The binder in this walk-through covers a two-part surface on a Clostridium pyruvate kinase sequence, possibly a single domain of the enzyme. One part is a helix displaying lysines beside leucines and an isoleucine, and the other is a group of strands rich in charged side chains. The binder is a nanobody, numbered sequentially along its chain rather than by an antibody scheme. All structures and binding effects here come from a model, and none is an experimental finding.

Target sequence: MRIIIDRFEDDMAICEKEDRSTIEIEKNKIPIGAKEGTILIVHNDKIVIDKKSTDNKKYKIESLLKDLFS

Starting nanobody: QVQLVESGGGLVQAGGSLRLSCAASGSSLRLLGSGWYRQAPGKQRELVATIYSDGEITYADSVKGRFTISRDNAKNTVYLQMNSLKPEDTAVYYCRHAYLDYDTLVSYWGQGTQVTVSS

Each round mutates the nanobody and compares the result with the baseline, the best design so far.

## Round 1: Glu56→Asn

Glu56→Asn, in CDR2, comes out behind in the prediction. The glutamate forms a salt bridge with target Lys58, although it also lies near the like-charged target Glu62. Asparagine makes no lasting contact, which suggests that the bridge is worth more than the repulsion costs.

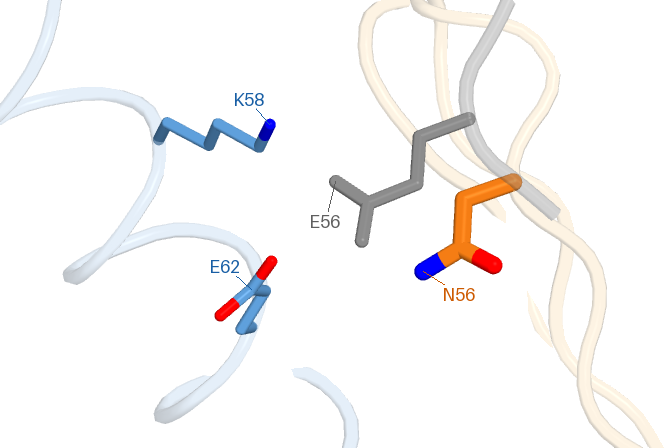
Glu56→Asn beside target Lys58 and Glu62, with the old side chain gray, the new one orange and target residues blue. These views use one predicted model apiece and draw its polar contacts as dashes; the discussion ignores those that don't recur across predictions.

## Round 2: Leu32→Asp

Leu32→Asp, in CDR1, is a predicted gain and enters the baseline. Leucine rests against target Lys57 and Ile61. Aspartate keeps both contacts and adds a salt bridge to the lysine, the likely source of the benefit. Elsewhere, binder Asn73 gains a hydrogen bond to the backbone of target Asp6.

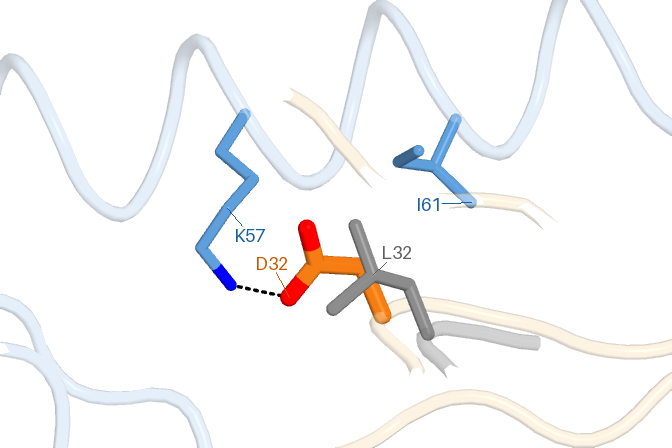
Leu32→Asp with target Lys57 and Ile61.

## Round 3: Gly35→Arg

The model finds the binder less likely to bind with Gly35→Arg, in CDR1. Glycine only grazes target Leu65, whereas arginine presses against it and hydrogen-bonds to its backbone. However, binder Thr50 and Tyr52 lose their hold on that leucine, so the newcomer seems to displace useful contacts.

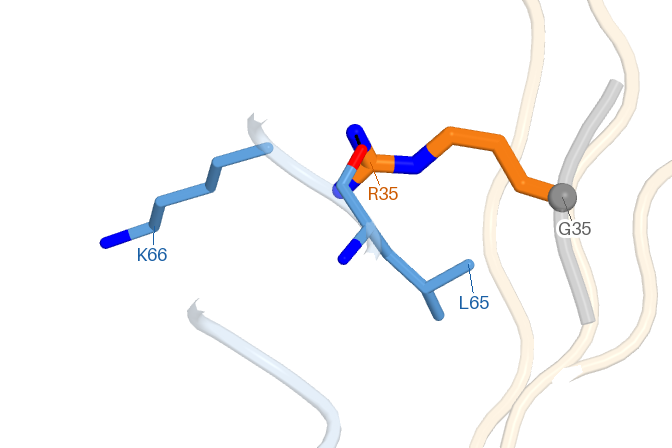
Gly35→Arg with target Leu65 and Lys66.

## Round 4: Tyr99→Pro

Tyr99→Pro, in CDR3, is predicted to destabilize the complex. The tyrosine lies against target Arg20, while proline has no stable partner. Proline also restricts the backbone and may reshape the loop, as the new contacts made by its neighbors suggest.

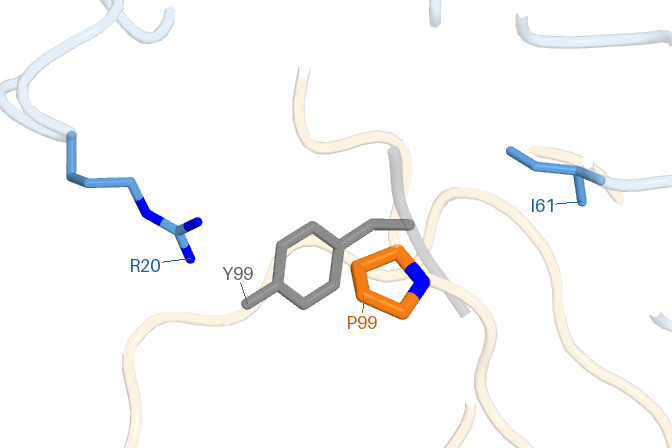
Tyr99→Pro with target Arg20 and Ile61.

## Round 5: Asp54→Ser

Asp54→Ser, in CDR2, gives a predicted loss. Aspartate contacts target Lys35 and forms a salt bridge with target Lys58. Serine merely brushes target Lys35 and Glu36, and the missing negative charge is the simplest explanation.

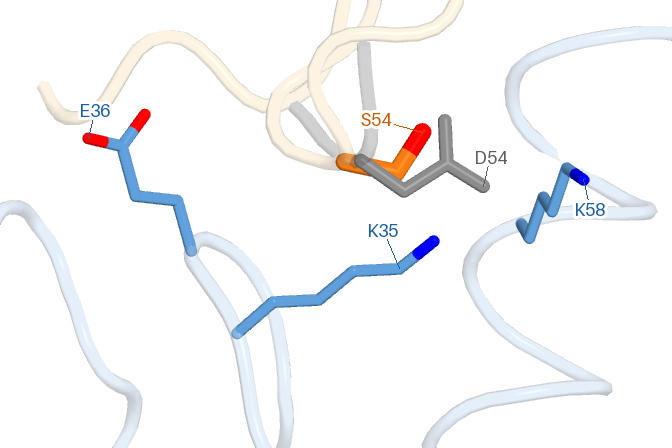
Asp54→Ser with target Lys35, Glu36 and Lys58.

## Round 6: Leu29→Val and Leu100→Pro

Together, Leu29→Val in CDR1 and Leu100→Pro in CDR3 are predicted to be deleterious. Leu29 lightly touches target Glu16 and Arg20, and Leu100 leans on target Lys57 and Lys60. Neither replacement keeps a steady contact. Lost packing is a plausible cause, but the blame cannot be divided between the mutations.

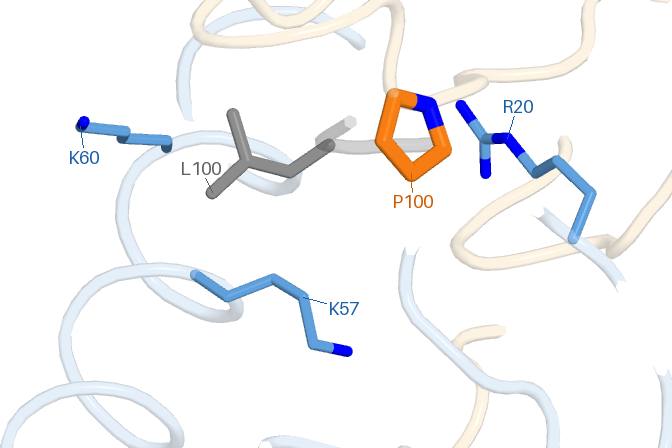
Leu100→Pro with target Arg20, Lys57 and Lys60.

## Round 7: Arg30→Glu and Asp32→Leu

The CDR1 pair Arg30→Glu and Asp32→Leu falls far behind in the prediction. The model cannot place this binder with confidence, so only the old contacts are known: Arg30 forms a salt bridge with target Glu16, and Asp32 with target Lys57. Both mutations remove a complementary charge, and Glu30 would probably be repelled by target Asp6 and Glu16.

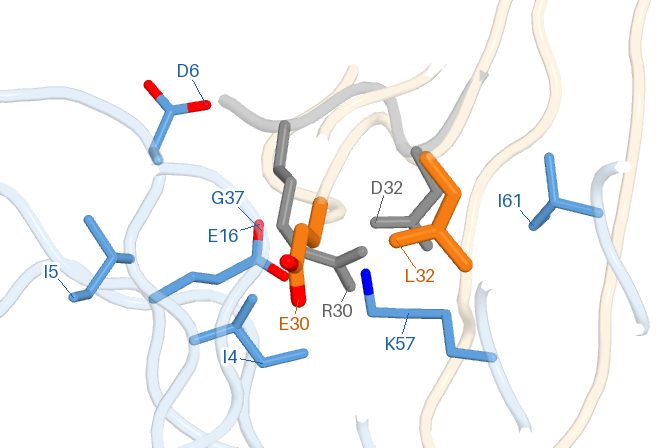
Arg30→Glu and Asp32→Leu laid onto the earlier design's pose, near target Asp6, Glu16, Lys57 and Ile61.

## Round 8: Leu29→Arg and Arg30→His

Leu29→Arg with Arg30→His is predicted to stabilize the complex, and both join the baseline. Arg29 reaches further than the leucine and takes over the salt bridge to target Glu16, despite lying against the positive target Arg20. His30 keeps the packing on target Ile4 and adds hydrogen bonds to target Asp6 and, through backbone, Glu16. The pair appears to share the work, though neither is tested alone.

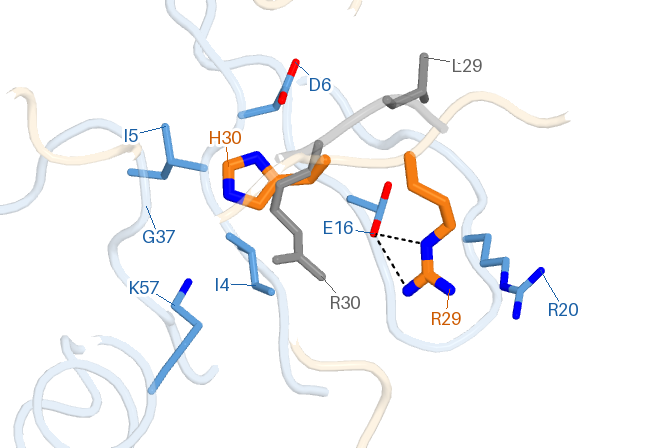
Leu29→Arg and Arg30→His with target Ile4, Asp6, Glu16 and Arg20.

## Round 9: Gly33→Asn and Tyr52→Arg

A large predicted loss follows Gly33→Asn in CDR1 and Tyr52→Arg in CDR2. No reliable pose emerges. In the baseline, Gly33 skims target Ile61 and Leu65, while Tyr52 spreads across those residues and target Lys58 and Glu62. Crowding at position 33, loss of the aromatic ring, or both could be responsible.

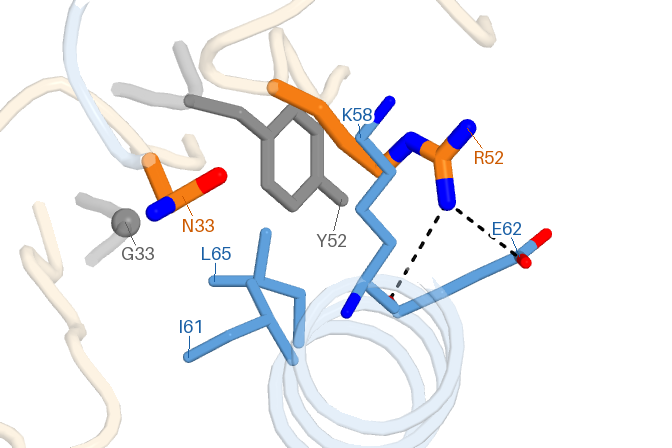
Gly33→Asn and Tyr52→Arg with target Lys58, Ile61, Glu62 and Leu65.

## Round 10: Ser107→Ala

Ser107→Ala, in CDR3, is predicted to be neutral and is not kept. Alanine sits more closely against target Leu64 than serine does, but this small nonpolar contact apparently adds little.

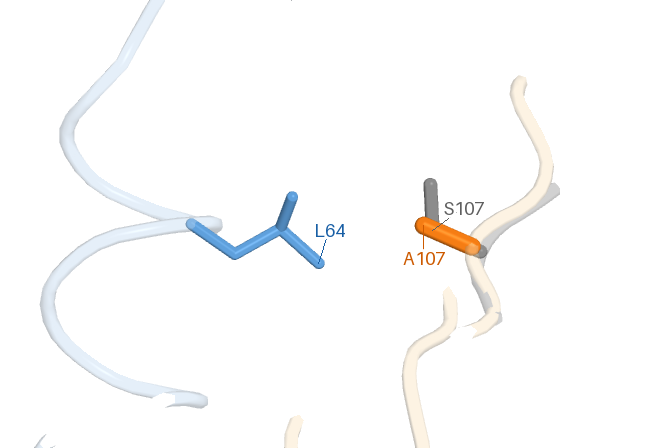
Ser107→Ala with target Leu64.

## Round 11: Ser34→Phe

With Ser34→Phe, in CDR1, binding is much less likely by the model. Both side chains hardly reach target Leu65, so direct contacts do not explain the result. Binder Arg29, His30 and Asp32 each lose a contact, hinting that the ring distorts the loop.

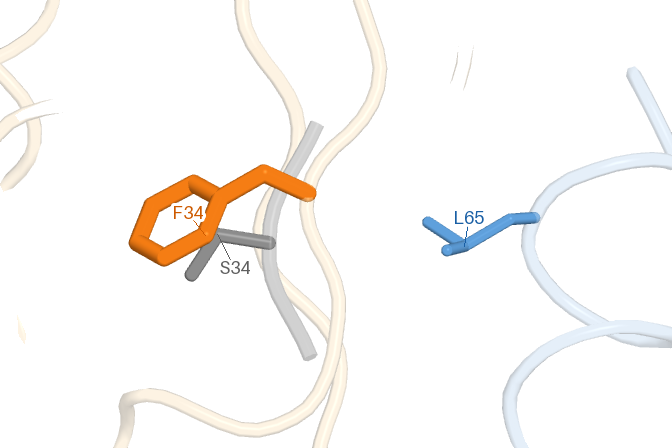
Ser34→Phe with target Leu65.

## Round 12: Asp54→Met

Asp54→Met comes out behind in the prediction. Methionine settles against target Glu36 and gives up the salt bridge to target Lys58. As with serine, an uncharged side chain seems a poor substitute here.

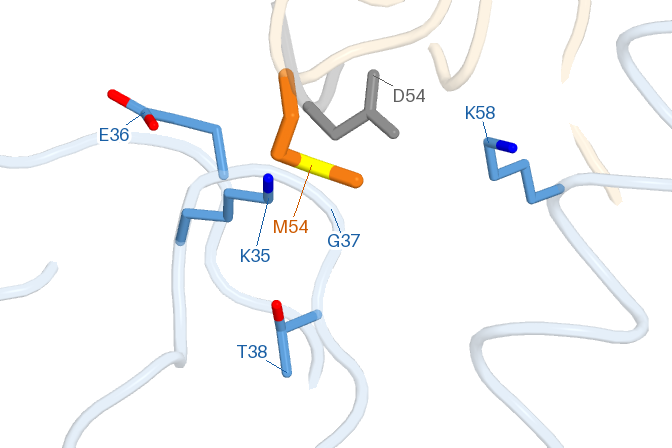
Asp54→Met with target Lys35, Glu36 and Lys58.

## Round 13: His30→Lys and Asp32→Trp

His30→Lys plus Asp32→Trp is predicted to destabilize the complex greatly. Lys30 bonds to the backbone of target Asp6 and pairs with target Glu36, abandoning the histidine's link to Glu16. Trp32 contacts target Ile4, Gly37 and Ile61 but has no bridge to Lys57. Binder Asn73 also loses hydrogen bonds. The new contacts apparently cannot replace the old polar network, and either mutation may be at fault.

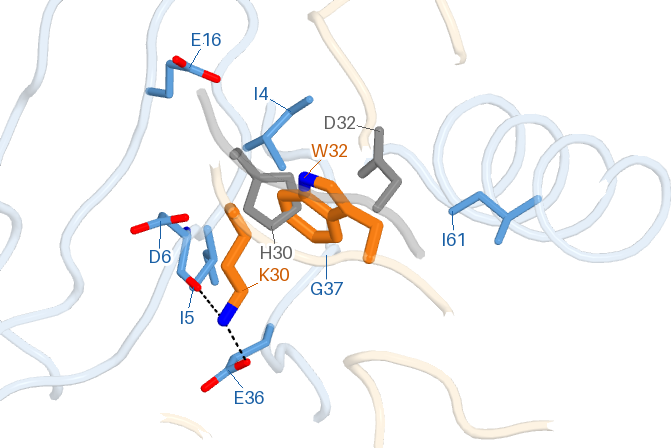
His30→Lys and Asp32→Trp with target Ile4, Asp6, Glu16, Glu36 and Ile61.

## Round 14: Asp103→Gly

Asp103→Gly, in CDR3, leaves the prediction essentially unchanged, and the baseline stands. Both residues make only glancing contact with target Lys60. An opposite charge nearby seems to matter little without a steady pairing.

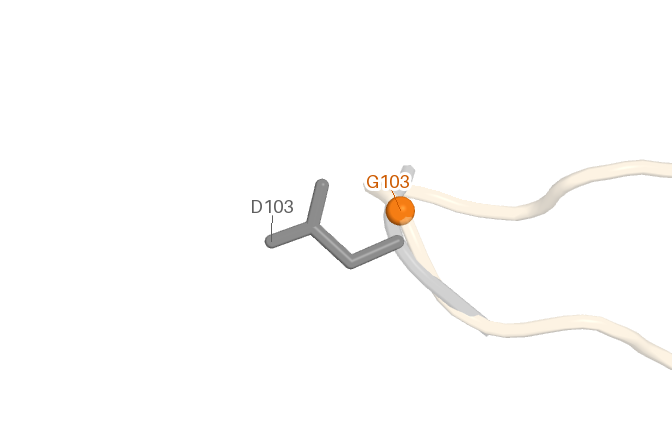
Asp103→Gly, with no target residue close enough to draw.

## Round 15: Asp54→Tyr

Asp54→Tyr is predicted to be deleterious. Tyrosine lies along target Lys58 and hydrogen-bonds to target Glu62, but the aspartate's salt bridge disappears, as does that of binder Glu56. Small, flexible and aromatic replacements have now all lost ground, pointing to charge as what matters at position 54.

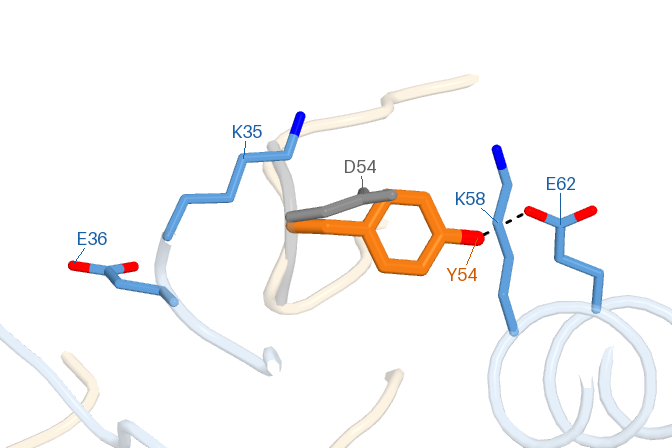
Asp54→Tyr with target Lys35, Glu36, Lys58 and Glu62.

## Round 16: Gly33→Tyr

Gly33→Tyr produces a large predicted loss. The ring makes firmer contact with target Leu65 than glycine does, but binder Tyr52 loses that leucine and binder Tyr37 loses its hydrogen bond to the leucine's backbone. The glycine probably leaves room for the target helix to sit close.

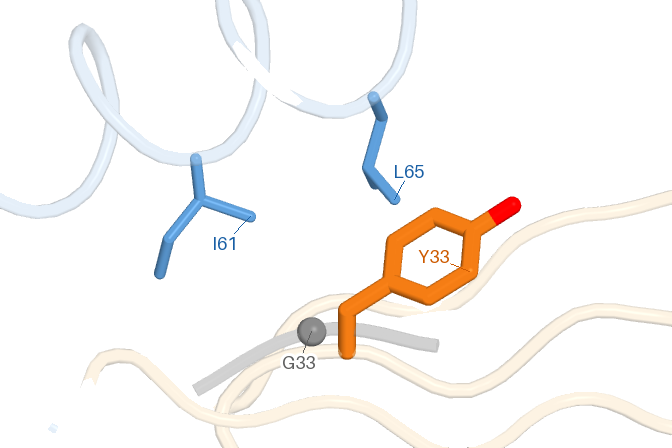
Gly33→Tyr with target Ile61 and Leu65.

## Round 17: Gly35→Leu

The prediction puts Gly35→Leu far behind the baseline. The new side chain meets target Leu65, seemingly a good hydrophobic match, yet binder Tyr37 and Tyr52 again lose their contacts there. With arginine also unfavorable at this position, added bulk is the likely problem.

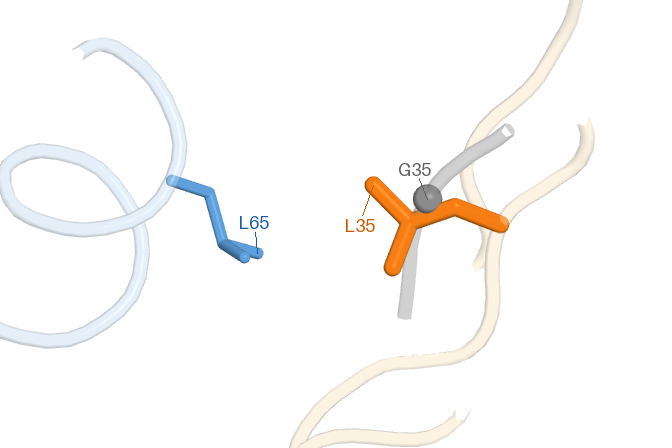
Gly35→Leu with target Leu65.

## Round 18: Tyr102→Glu

Tyr102→Glu, in CDR3, is predicted to be beneficial and is kept. Tyrosine rests on target Glu18, while glutamate has no persistent partner, so local contacts do not explain the gain. The effect may be indirect: binder Ser53 gains a hydrogen bond to target Lys57, and binder Arg71 a salt bridge to target Glu36.

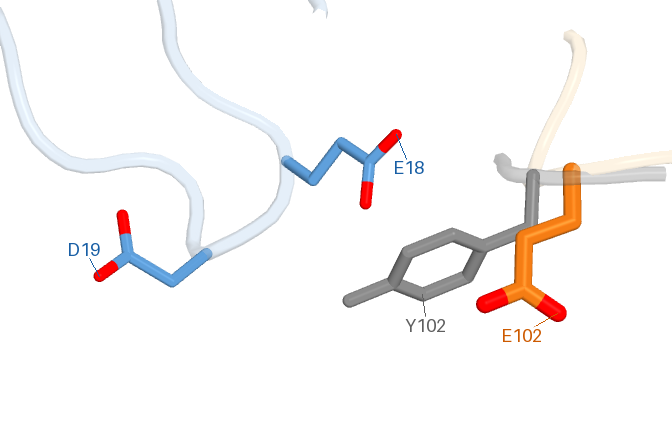
Tyr102→Glu with target Glu18 and Asp19.

## What this target wants

The best design carries Leu29→Arg, Arg30→His, Leu32→Asp and Tyr102→Glu. It comes out far ahead of the start in the prediction, with a confidently modelled interface.

Final nanobody: QVQLVESGGGLVQAGGSLRLSCAASGSSRHLDGSGWYRQAPGKQRELVATIYSDGEITYADSVKGRFTISRDNAKNTVYLQMNSLKPEDTAVYYCRHAYLDEDTLVSYWGQGTQVTVSS

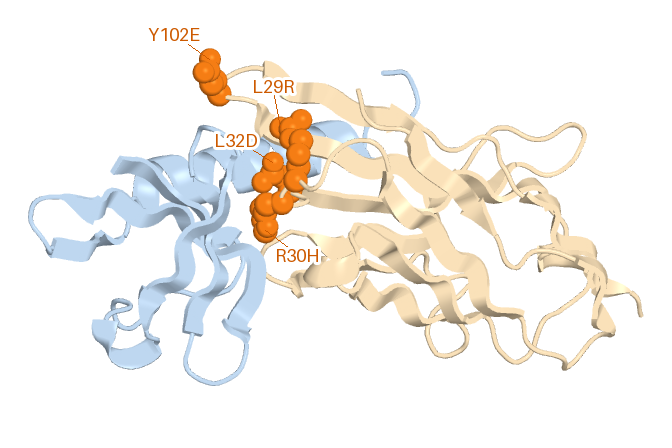
The final complex, with the target pale blue, the binder pale orange and side chains that differ from the start as orange spheres.

The predictions favor acidic side chains facing the helix's lysines: binder Asp32 for target Lys57, and binder Asp54 and Glu56 for target Lys58. The helix's nonpolar face, target Ile61, Leu64 and Leu65, is covered by binder Tyr52, Arg96, Ala98 and Leu105, while binder Tyr37 and Arg96 hydrogen-bond to its backbone.

On the strands, the model favors hydrogen-bonding partners for target Asp6 and Glu16, supplied by binder His30 and Asn73. His30 is supported only in combination with Arg29, whose own salt bridge is no longer evident in the final complex. Binder Asp101 pairs with target Arg20. Binder positions 103 and 107 tolerate the small replacements tried, and position 102 needs no direct contact.

The predictions argue against removing the acidic partners of target Lys57 and Lys58, against proline at binder position 99, and especially against bulk at binder positions 33 to 35. Small residues there appear to let the rest of the binder close around target Leu65.